A lysine projects from a helix near the C terminus of the target, a YbgC/FadM family acyl-CoA thioesterase from Alphaproteobacteria. That helix and the strands beside it form the site for the nanobody (VHH) considered here. All structures and binding effects are model predictions, and experiments might show something different.

Target sequence: MMAKPQTAEGAWEDGVFHFPIRVYYEDTDVGGMVYHGRYVSFFERVRTESIRDTSADVNYLFDLPESEGGPLTYVVSNINIRYHRQAKVGDVLMGHSMVTRVRAAAIEVKQWITRDDELVAEAEVLVAVIGNDGRPRRWPNSAKKCWQDWMDEAAEAKQDQVMGRV

Starting nanobody: QVQLVESGGGLVQPGGSLRLSCAASGFTLSDYDTYWVRQAPGKGPEWLSHMSAGSDYVKYTDSVKGRFTISRDNAKNTLYLQMNSLKPDDTAVYYCVAIEGPPRADVYWGQGTQVTVSS

Computed backbone of the complex, before any changes:
């Protein structure tokens, strides 16, 4: 029986989202190594997939009625990237994303990329929510709860790590 | 070079209060998630309170809710545990713990400070 094509799929585990990234020729420079600017797109892809089909999904927020303060959209206001190892065409990387802080009108996100569990790159990202007028808006309660639930799961995993070392 | 040092433990009567301090050196405490953990004689460790690096997430175990308060002074690079309405069952060695989450797994423990609650 012929195997069906599979699509890329991410998964949440212990408050961290994981998503595979395959490196293509378009991601590399003449030397076959991933151009440093492509990591911004890799991190964005992981964030977008992490919220798919949740109350924080861009499509949900974009369609919010005016009575709920919508429509809303995301803006990256800051990204700080550190590069540790090179990646090359044909590599399959694993992207990771976790919410580290929820503000009234923004979230702080820690992201990193590994290959075979070795750190390739990491980033700290500040994502703001804005309205159609370009002004900051507050998270609707449903989206804020989504972020808080993921943070709770991450906190429980950290707690287990702390208690396992005593 | 990295160090956590607890202080403020001692002997106190039931119903009394103590404030524990945890001074950090060699790293910036507000970049880390922090915990208070205690271990009573003959028992396993028990986490008590957790404060996230940004201090906007704070959680307590049920047995200390309403009695204990975690706080942090970033200027002094110090974590605190205010303990009120102390009970004999609170007798333990109290530890300060700092953890940097993924991708790193660095965990730092203090040496502990003894709290004894008895008449």
């Amino acid at each position: 029986m012929m195997a069906k094509p599979q699509t890329a799929e991410g998964a949440w585990e212990d408050g961290v989202f994981h998503f595979p990234i395959r490196v293509y020729y378009e991601d590399t420079d003449v030397g076959g190594m991933v151009y440093h600017g492509r990591y911004v797109s890799f991190f964005e892809r992981v964030r977008t997939e992490s919220i798919r089909d949740t109350s924080a999904d861009v499509n949900y927020l974009f369609d919010l009625p005016e009575s709920e303060g919508g429509p809303l959209t995301y803006v990256v206001s800051n990204i700080n990237i550190r590069y540790h190892r090179q990646a090359k065409v044909g590599d399959v990387l694993m992207g990771h994303s976790m919410v580290t802080r929820v503000r009234a009108a923004a979230i702080e996100v820690k992201q990193w990329i590994t290959r075979d569990d070795e750190l390739v790159a990491e980033a700290e990202v500040l994502v703001a929510v804005i309205g159609n007028d370009g002004r900051p808006r507050r998270w609707p309660n449903s989206a804020k709860k989504c972020w808080q639930d993921w943070m709770d799961e991450a906190a429980e995993a950290k707690q287990d790590q702390v208690m396992g070392r005593v | 070079q990295v160090q956590l040092v607890e202080s403020g433990g001692g002997l106190v009567q039931p119903g009394g209060s103590l404030r524990l301090s945890c001074a950090a050196s060699g790293f910036t405490l507000s970049d880390y998630d922090t915990y208070w953990v205690r271990q009573a004689p003959g028992k396993g460790p028990e986490w008590l309170s957790h404060m996230s690096a940004g201090s906007d997430y704070v959680k307590y175990t049920d047995s200390v809710k309403g009695r204990f308060t975690i706080s942090r002074d970033n200027a002094k690079n110090t974590l605190y545990l205010q303990m009120n309405s102390l009970k004999p069952d609170d007798t333990a060695v109290y530890y300060c713990v700092a953890i940097e989450g993924p991708p790193r797994a660095d965990v730092y423990w203090g040496q502990g400070t003894q709290v004894t609650v008895s008449s």

Residues are numbered sequentially along each chain, without an antibody numbering scheme. The lysine is target K158, which starts in a salt bridge with binder D33. Farther along the helix, target Q159, Q161, V162 and M163 lie against the nanobody's loops and framework. On the strands, target R101 pairs with binder D56, while target W112 meets binder P102 and P103. All substitutions are made in the binder, each time on the best design so far.

Q: What happens when the starting design takes D56R/I99V, in CDR2 and CDR3?

A: Computed binding goes down sharply. Binder D56 had a salt bridge with target R101, and I99 rested against target Q161 and V162, but this candidate has no reliable placement. Arginine would face a like charge and valine would cover less of the helix, so either could be responsible. The starting design stays.

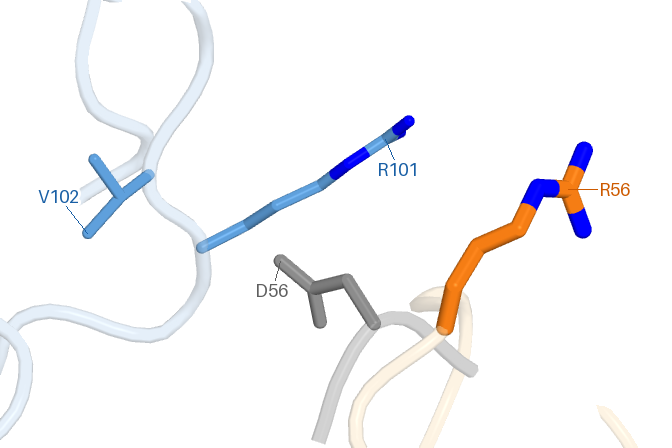
D56R is shown near target R101 and V102, with the old side chain gray, the new one orange and target residues blue. The close-ups each come from a single predicted structure, whose polar contacts are dashed; the discussion ignores those that don't recur across predictions.

Q: How does D33Y/P103F fare, with aromatic rings in CDR1 and CDR3?

A: It is computed to be highly unfavorable and is dropped. Binder D33 had paired with target K158, and P103 had fitted against target W112 and L119. The model now finds no convincing complex. The missing charge or a reshaped loop could be the cause, and this candidate cannot separate them.

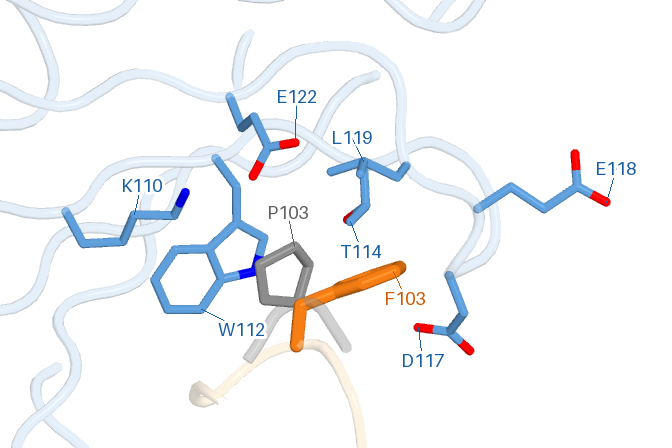
P103F is shown among target residues including K110, W112, L119 and E122.

Q: What about I99F/R104Y, both in CDR3?

A: The pair is predicted to strengthen binding, and both substitutions are carried forward. F99 keeps the isoleucine's contacts with target Q161 and V162 and also reaches K158. Binder R104 had a salt bridge with target E122 but sat near the positive target residues R82 and K110. Y104 hydrogen bonds to target E122 and lies against it and L119. Broader packing and relief of charge repulsion may both help, though neither is isolated.

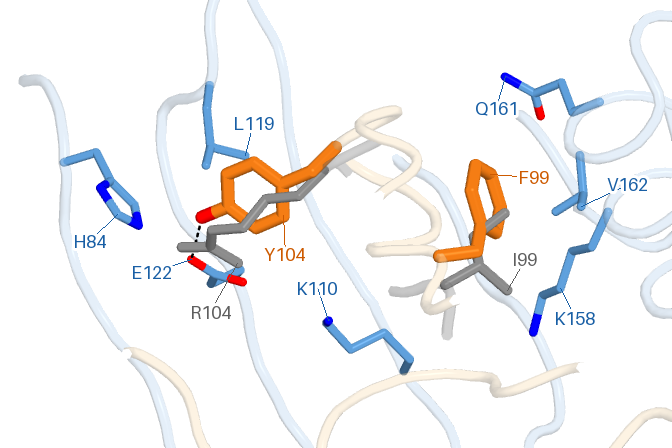
R104Y and I99F are shown with target K110, L119, E122, K158, Q161 and V162.

Q: What does F99L do, exchanging the CDR3 ring for a branched side chain?

A: Computed binding is about unchanged. Leucine covers the same target residues, K158, Q161 and V162, and the backbone of binder A105 gains a hydrogen bond to target Q161. An aromatic ring therefore seems dispensable in this setting. The best design so far keeps F99.

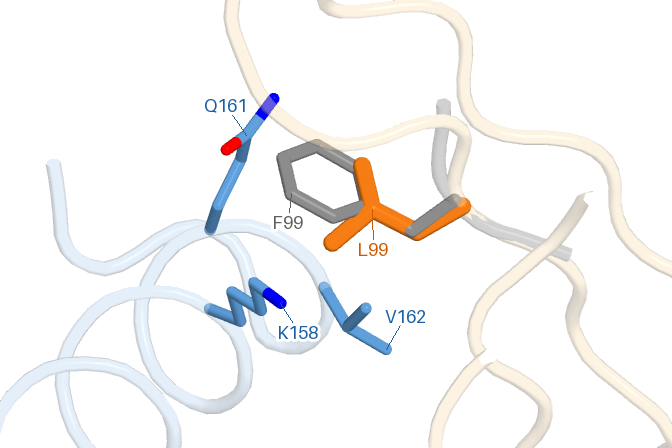
F99L is shown beside target K158, Q161 and V162.

Q: How does the model respond to D33E/F99H, in CDR1 and CDR3?

A: This candidate underperforms badly in silico and is set aside. E33 still touches target K158, but the salt bridge is gone. H99 also touches that lysine while losing target Q161 and V162. Glutamate may be too long to position its charge, and histidine too polar for the valine, but their shares are unknown.

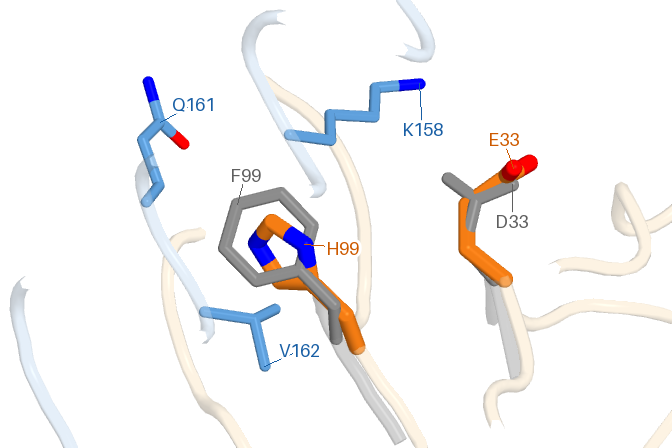
F99H and D33E are shown with target K158, Q161 and V162.

Q: And D33Y alone, in CDR1?

A: The nanobody is far less likely to bind, by the model. Tyrosine cannot form the aspartate's salt bridge with target K158, and no dependable bound arrangement emerges. Here the effect belongs to position 33, which appears to need a short acidic side chain. D33 stays.

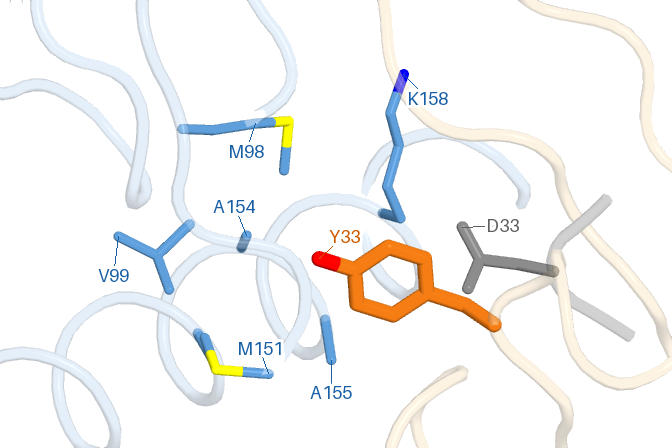
D33Y is shown near target M98, A154, A155 and K158.

Q: What comes of A105S, which adds a hydroxyl in CDR3?

A: Computed binding goes up, and S105 joins F99 and Y104 in the best design so far. Like alanine, serine only grazes target Q161, so its own contacts do not explain the gain. Elsewhere, binder Y35 and H50 settle against target Q159, H50 with a hydrogen bond, while binder Y57 loses target M151 and D152. The effect may be an indirect adjustment in how the nanobody sits.

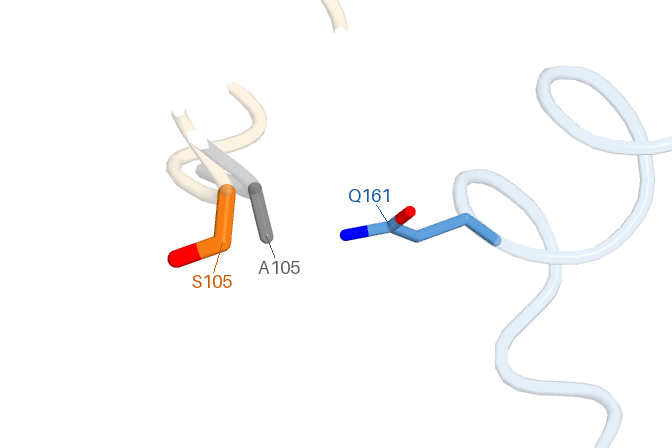
A105S is shown next to target Q161.

Q: What is the effect of D106N, which removes a charge from CDR3?

A: It is predicted to weaken binding, so D106 remains. Neither side chain has a lasting contact with the target, yet binder H50 loses its packing and hydrogen bond with target Q159. The aspartate may help shape the loop, although the contacts do not establish this.

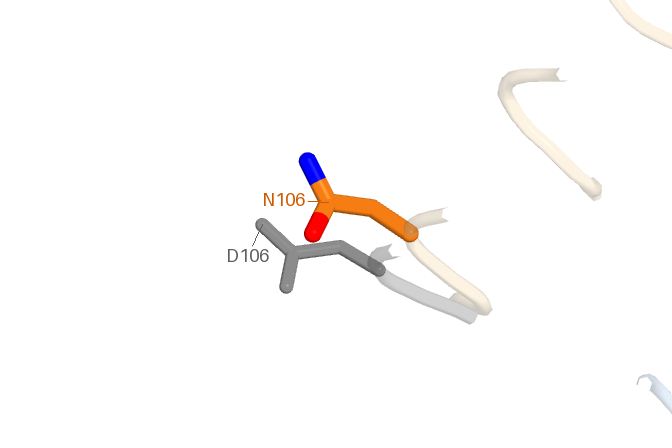
D106N is shown, with no target residue close enough to draw.

Q: Where does V58I/F99L, in CDR2 and CDR3, leave the design?

A: It is computed to be unfavorable and is not kept. Position 58 makes no steady contact with either side chain. L99 holds target K158 and V162 but loses Q161, and the hydrogen bond from binder H50 to target Q159 disappears. Since F99L was neutral earlier, the cost could come from V58I or from leucine suiting the S105 background less well.

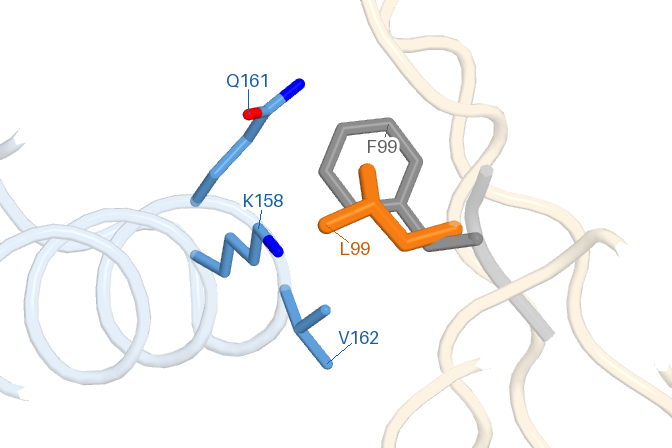
F99L is shown against target K158, Q161 and V162.

Q: What if two CDR3 substitutions are combined as F99L/D106N?

A: Computed binding goes down, and neither is retained. The nanobody shifts on the target, and L99 keeps only target K158, giving up Q161 and V162. N106 makes no persistent contact, and binder H50 again leaves target Q159. D106N was unfavorable alone, so leucine need not be the cause.

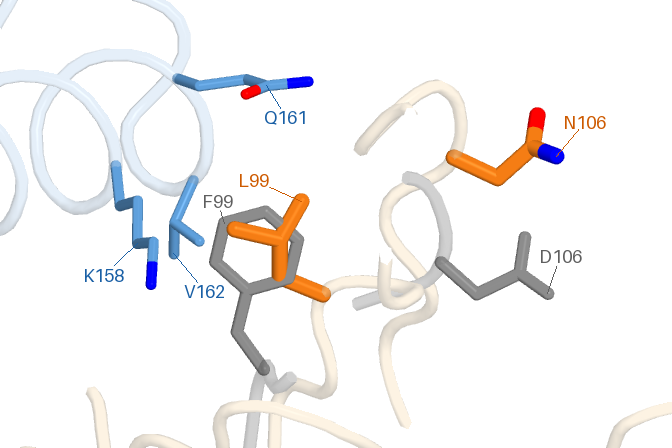
F99L and D106N are shown with target K158, Q161 and V162.

Q: How does CDR3 take P103Y/S105T?

A: The pair is predicted to weaken binding greatly and is discarded. Binder P103 had nestled against target W112 and L119, with S105 brushing target Q161, but now the model cannot place the nanobody with confidence. Proline restricts the backbone, so replacing it may disturb the loop. Threonine's extra methyl group could also contribute.

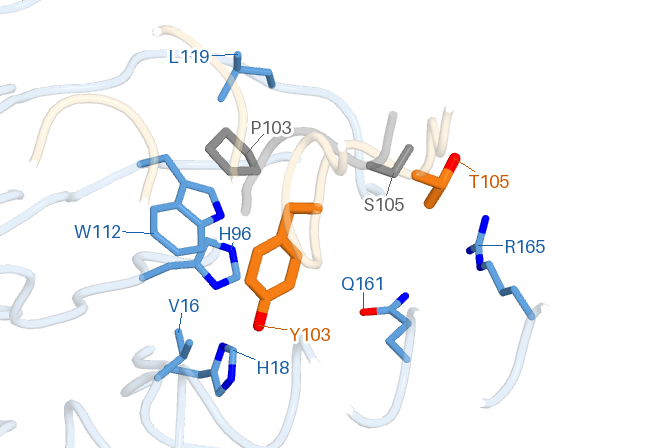
P103Y and S105T are shown with target residues including W112, L119, Q161 and R165.

Q: What does G54E bring to CDR2?

A: It performs about equally in silico, and G54 stays. Glycine had no stable contact, whereas glutamate reaches target T100 and R101. It also comes close to the negative target E108, so repulsion may offset the added packing.

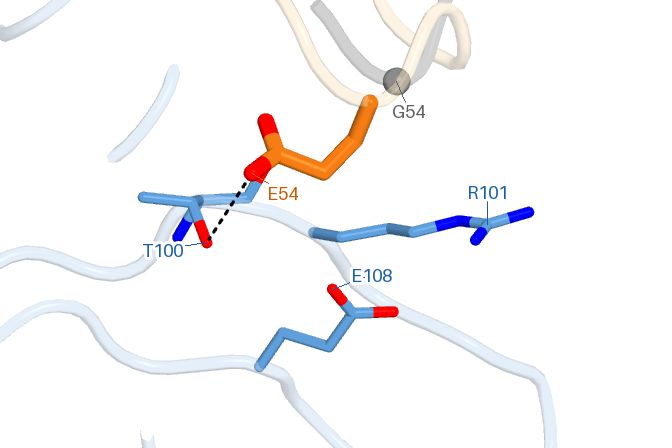
G54E is shown near target T100, R101 and E108.

Q: What follows from Y35D/S105G, which shrinks residues in CDR1 and CDR3?

A: By the model, this candidate is much less likely to bind, and it is dropped. Binder Y35 had lain against target Q159 and V162, while D35 only skims target K158 and V162. G105 loses the faint contact with target Q161, and framework V37 and W47 come away from target M163. Losing the ring plausibly loosens the seat for the helix, though glycine's flexibility may matter too.

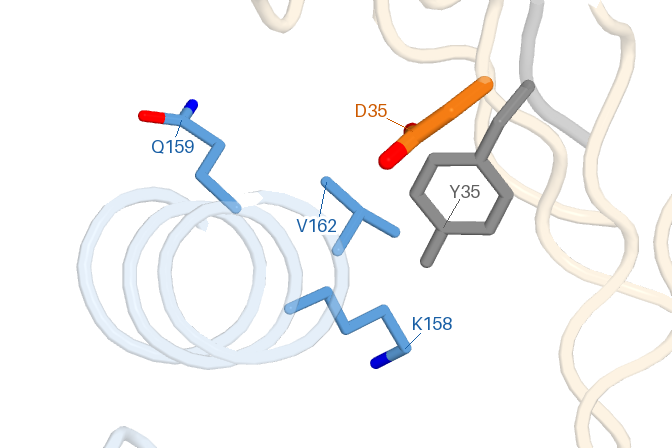
Y35D is shown beside target K158, Q159 and V162.

Q: What about P103S/V107F, both in CDR3?

A: Computed binding falls steeply, so the best design so far stands. S103 retains target W112 but loses L119. F107 keeps the valine's contact with target V162 and adds R165. Every candidate that replaces P103 has fared poorly, which suggests the proline matters, but each carries a second substitution.

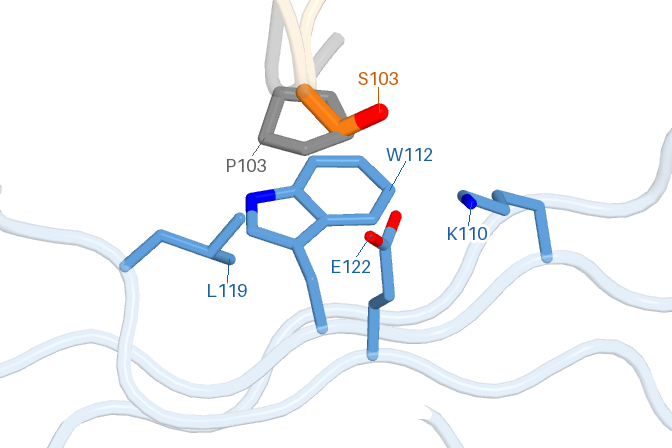
P103S is shown with target K110, W112, L119 and E122.

Q: How does F99Y/S105H, also in CDR3, compare?

A: It is computed to be strongly unfavorable and is not adopted. Y99 preserves the packing against target K158, Q161 and V162 and adds a hydrogen bond to Q161, which H105 only brushes, as serine did. These local contacts do not explain the drop. Farther away, binder P45, D56 and V97 lose their packing with target M163, R101 and V162 respectively, suggesting a poorer overall fit.

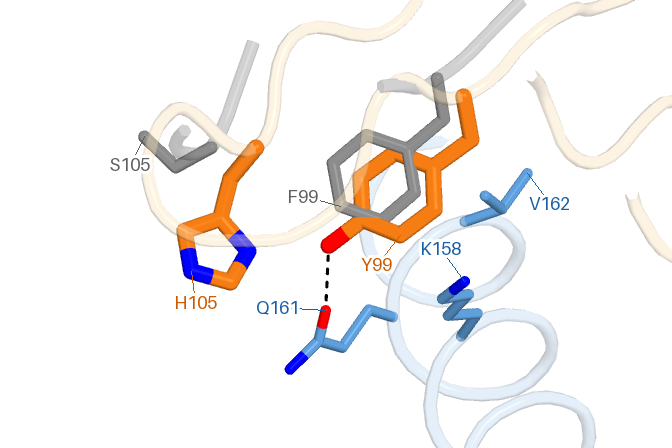
F99Y and S105H are shown near target K158, Q161 and V162.

Q: What happens with D33F/Y104K, in CDR1 and CDR3?

A: The candidate underperforms by a wide margin in silico and is rejected. Binder D33 had paired with target K158, and Y104 had hydrogen bonded to target E122, but no trustworthy complex remains. Phenylalanine removes the acid, and lysine restores a positive charge where arginine had met like charges. Either may be costly.

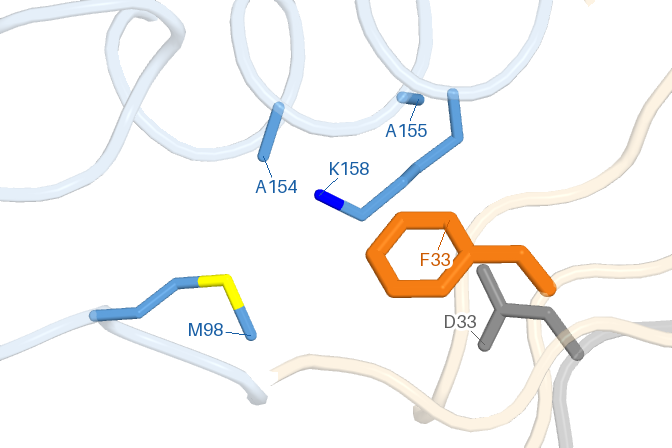
D33F is shown with target M98, A154, A155 and K158.

Q: What does S105L do by itself in CDR3?

A: It is predicted to weaken binding severely, so S105 stays. Serine had just reached target Q161, whereas L105 makes a backbone hydrogen bond to target R165. Meanwhile binder V37, D56 and V97 lose packing with target M163, R101 and V162 respectively. The losses resemble those of the candidate with H105, suggesting that bulk here unsettles the wider interface.

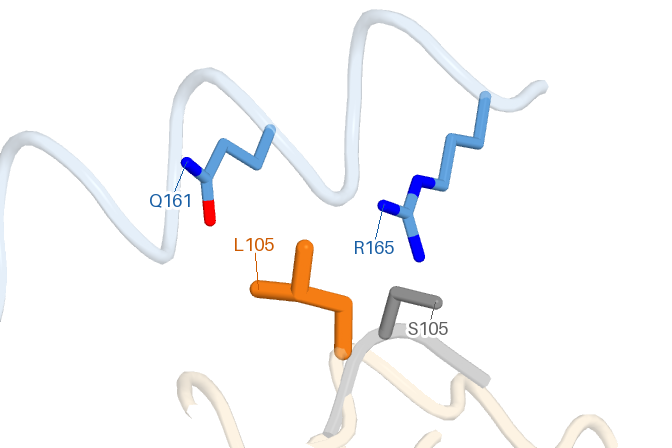
S105L is shown beside target Q161 and R165.

Q: And S55G, which removes a side chain from CDR2?

A: Computed binding stays about level, and S55 is kept. Neither residue engages the target steadily. Binder D56 gains a hydrogen bond to the backbone of target V102, and binder D33 and Y57 gain packing with target K158 and D152 respectively, yet these contacts bring no clear predicted benefit.

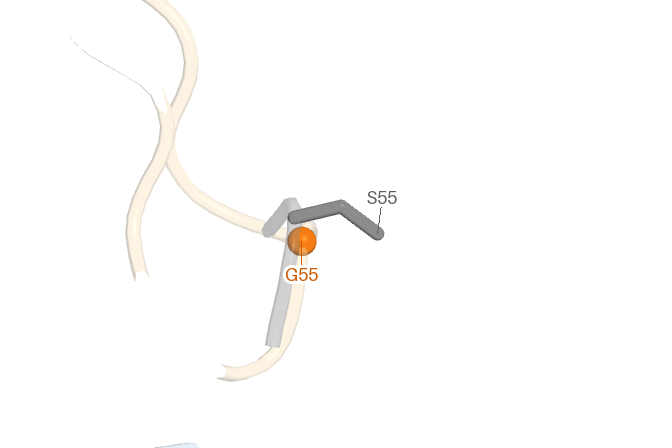
S55G is shown, with no target residue near enough to draw.

The best design overall carries I99F/R104Y/A105S. It far outperforms the starting nanobody in silico, and its interface is predicted with confidence.

Final sequence: QVQLVESGGGLVQPGGSLRLSCAASGFTLSDYDTYWVRQAPGKGPEWLSHMSAGSDYVKYTDSVKGRFTISRDNAKNTLYLQMNSLKPDDTAVYYCVAFEGPPYSDVYWGQGTQVTVSS

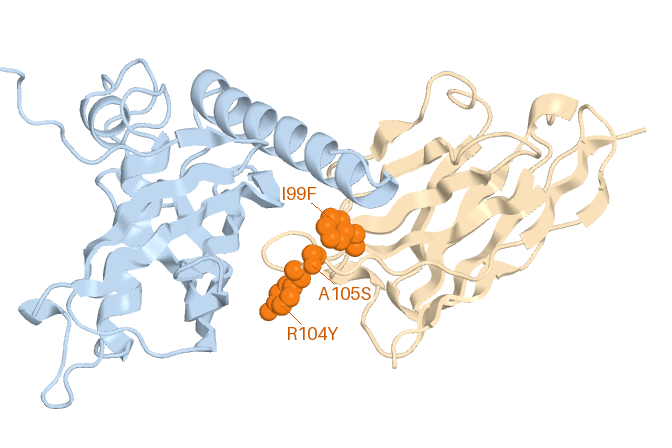
The whole final complex is shown with the target pale blue, the binder pale orange and the side chains changed by I99F/R104Y/A105S as orange spheres.

Along the target's helix, the predictions favor aspartate at binder position 33 to pair with target K158, and a large hydrophobic side chain at 99 to span target K158, Q161 and V162. Phenylalanine serves there, and leucine matches it in one background. Binder Y35 and H50 meet target Q159, binder V97 and V107 cover target V162, and framework V37, P45 and W47 surround target M163, although none of these binder positions is tested alone.

On the strands, the favored design keeps binder D56 opposite target R101, prolines at 102 and 103 against target W112, and a neutral tyrosine at 104 hydrogen bonded to target E122. The predictions also prefer a small serine at binder 105 and aspartate at 106, despite their scant contact. They argue most directly against an aromatic ring at 33, bulk at 105 and asparagine at 106. With less certainty, because the substitutions come in pairs, they also disfavor replacing binder Y35 or P103 and placing a positive charge at 56 or 104.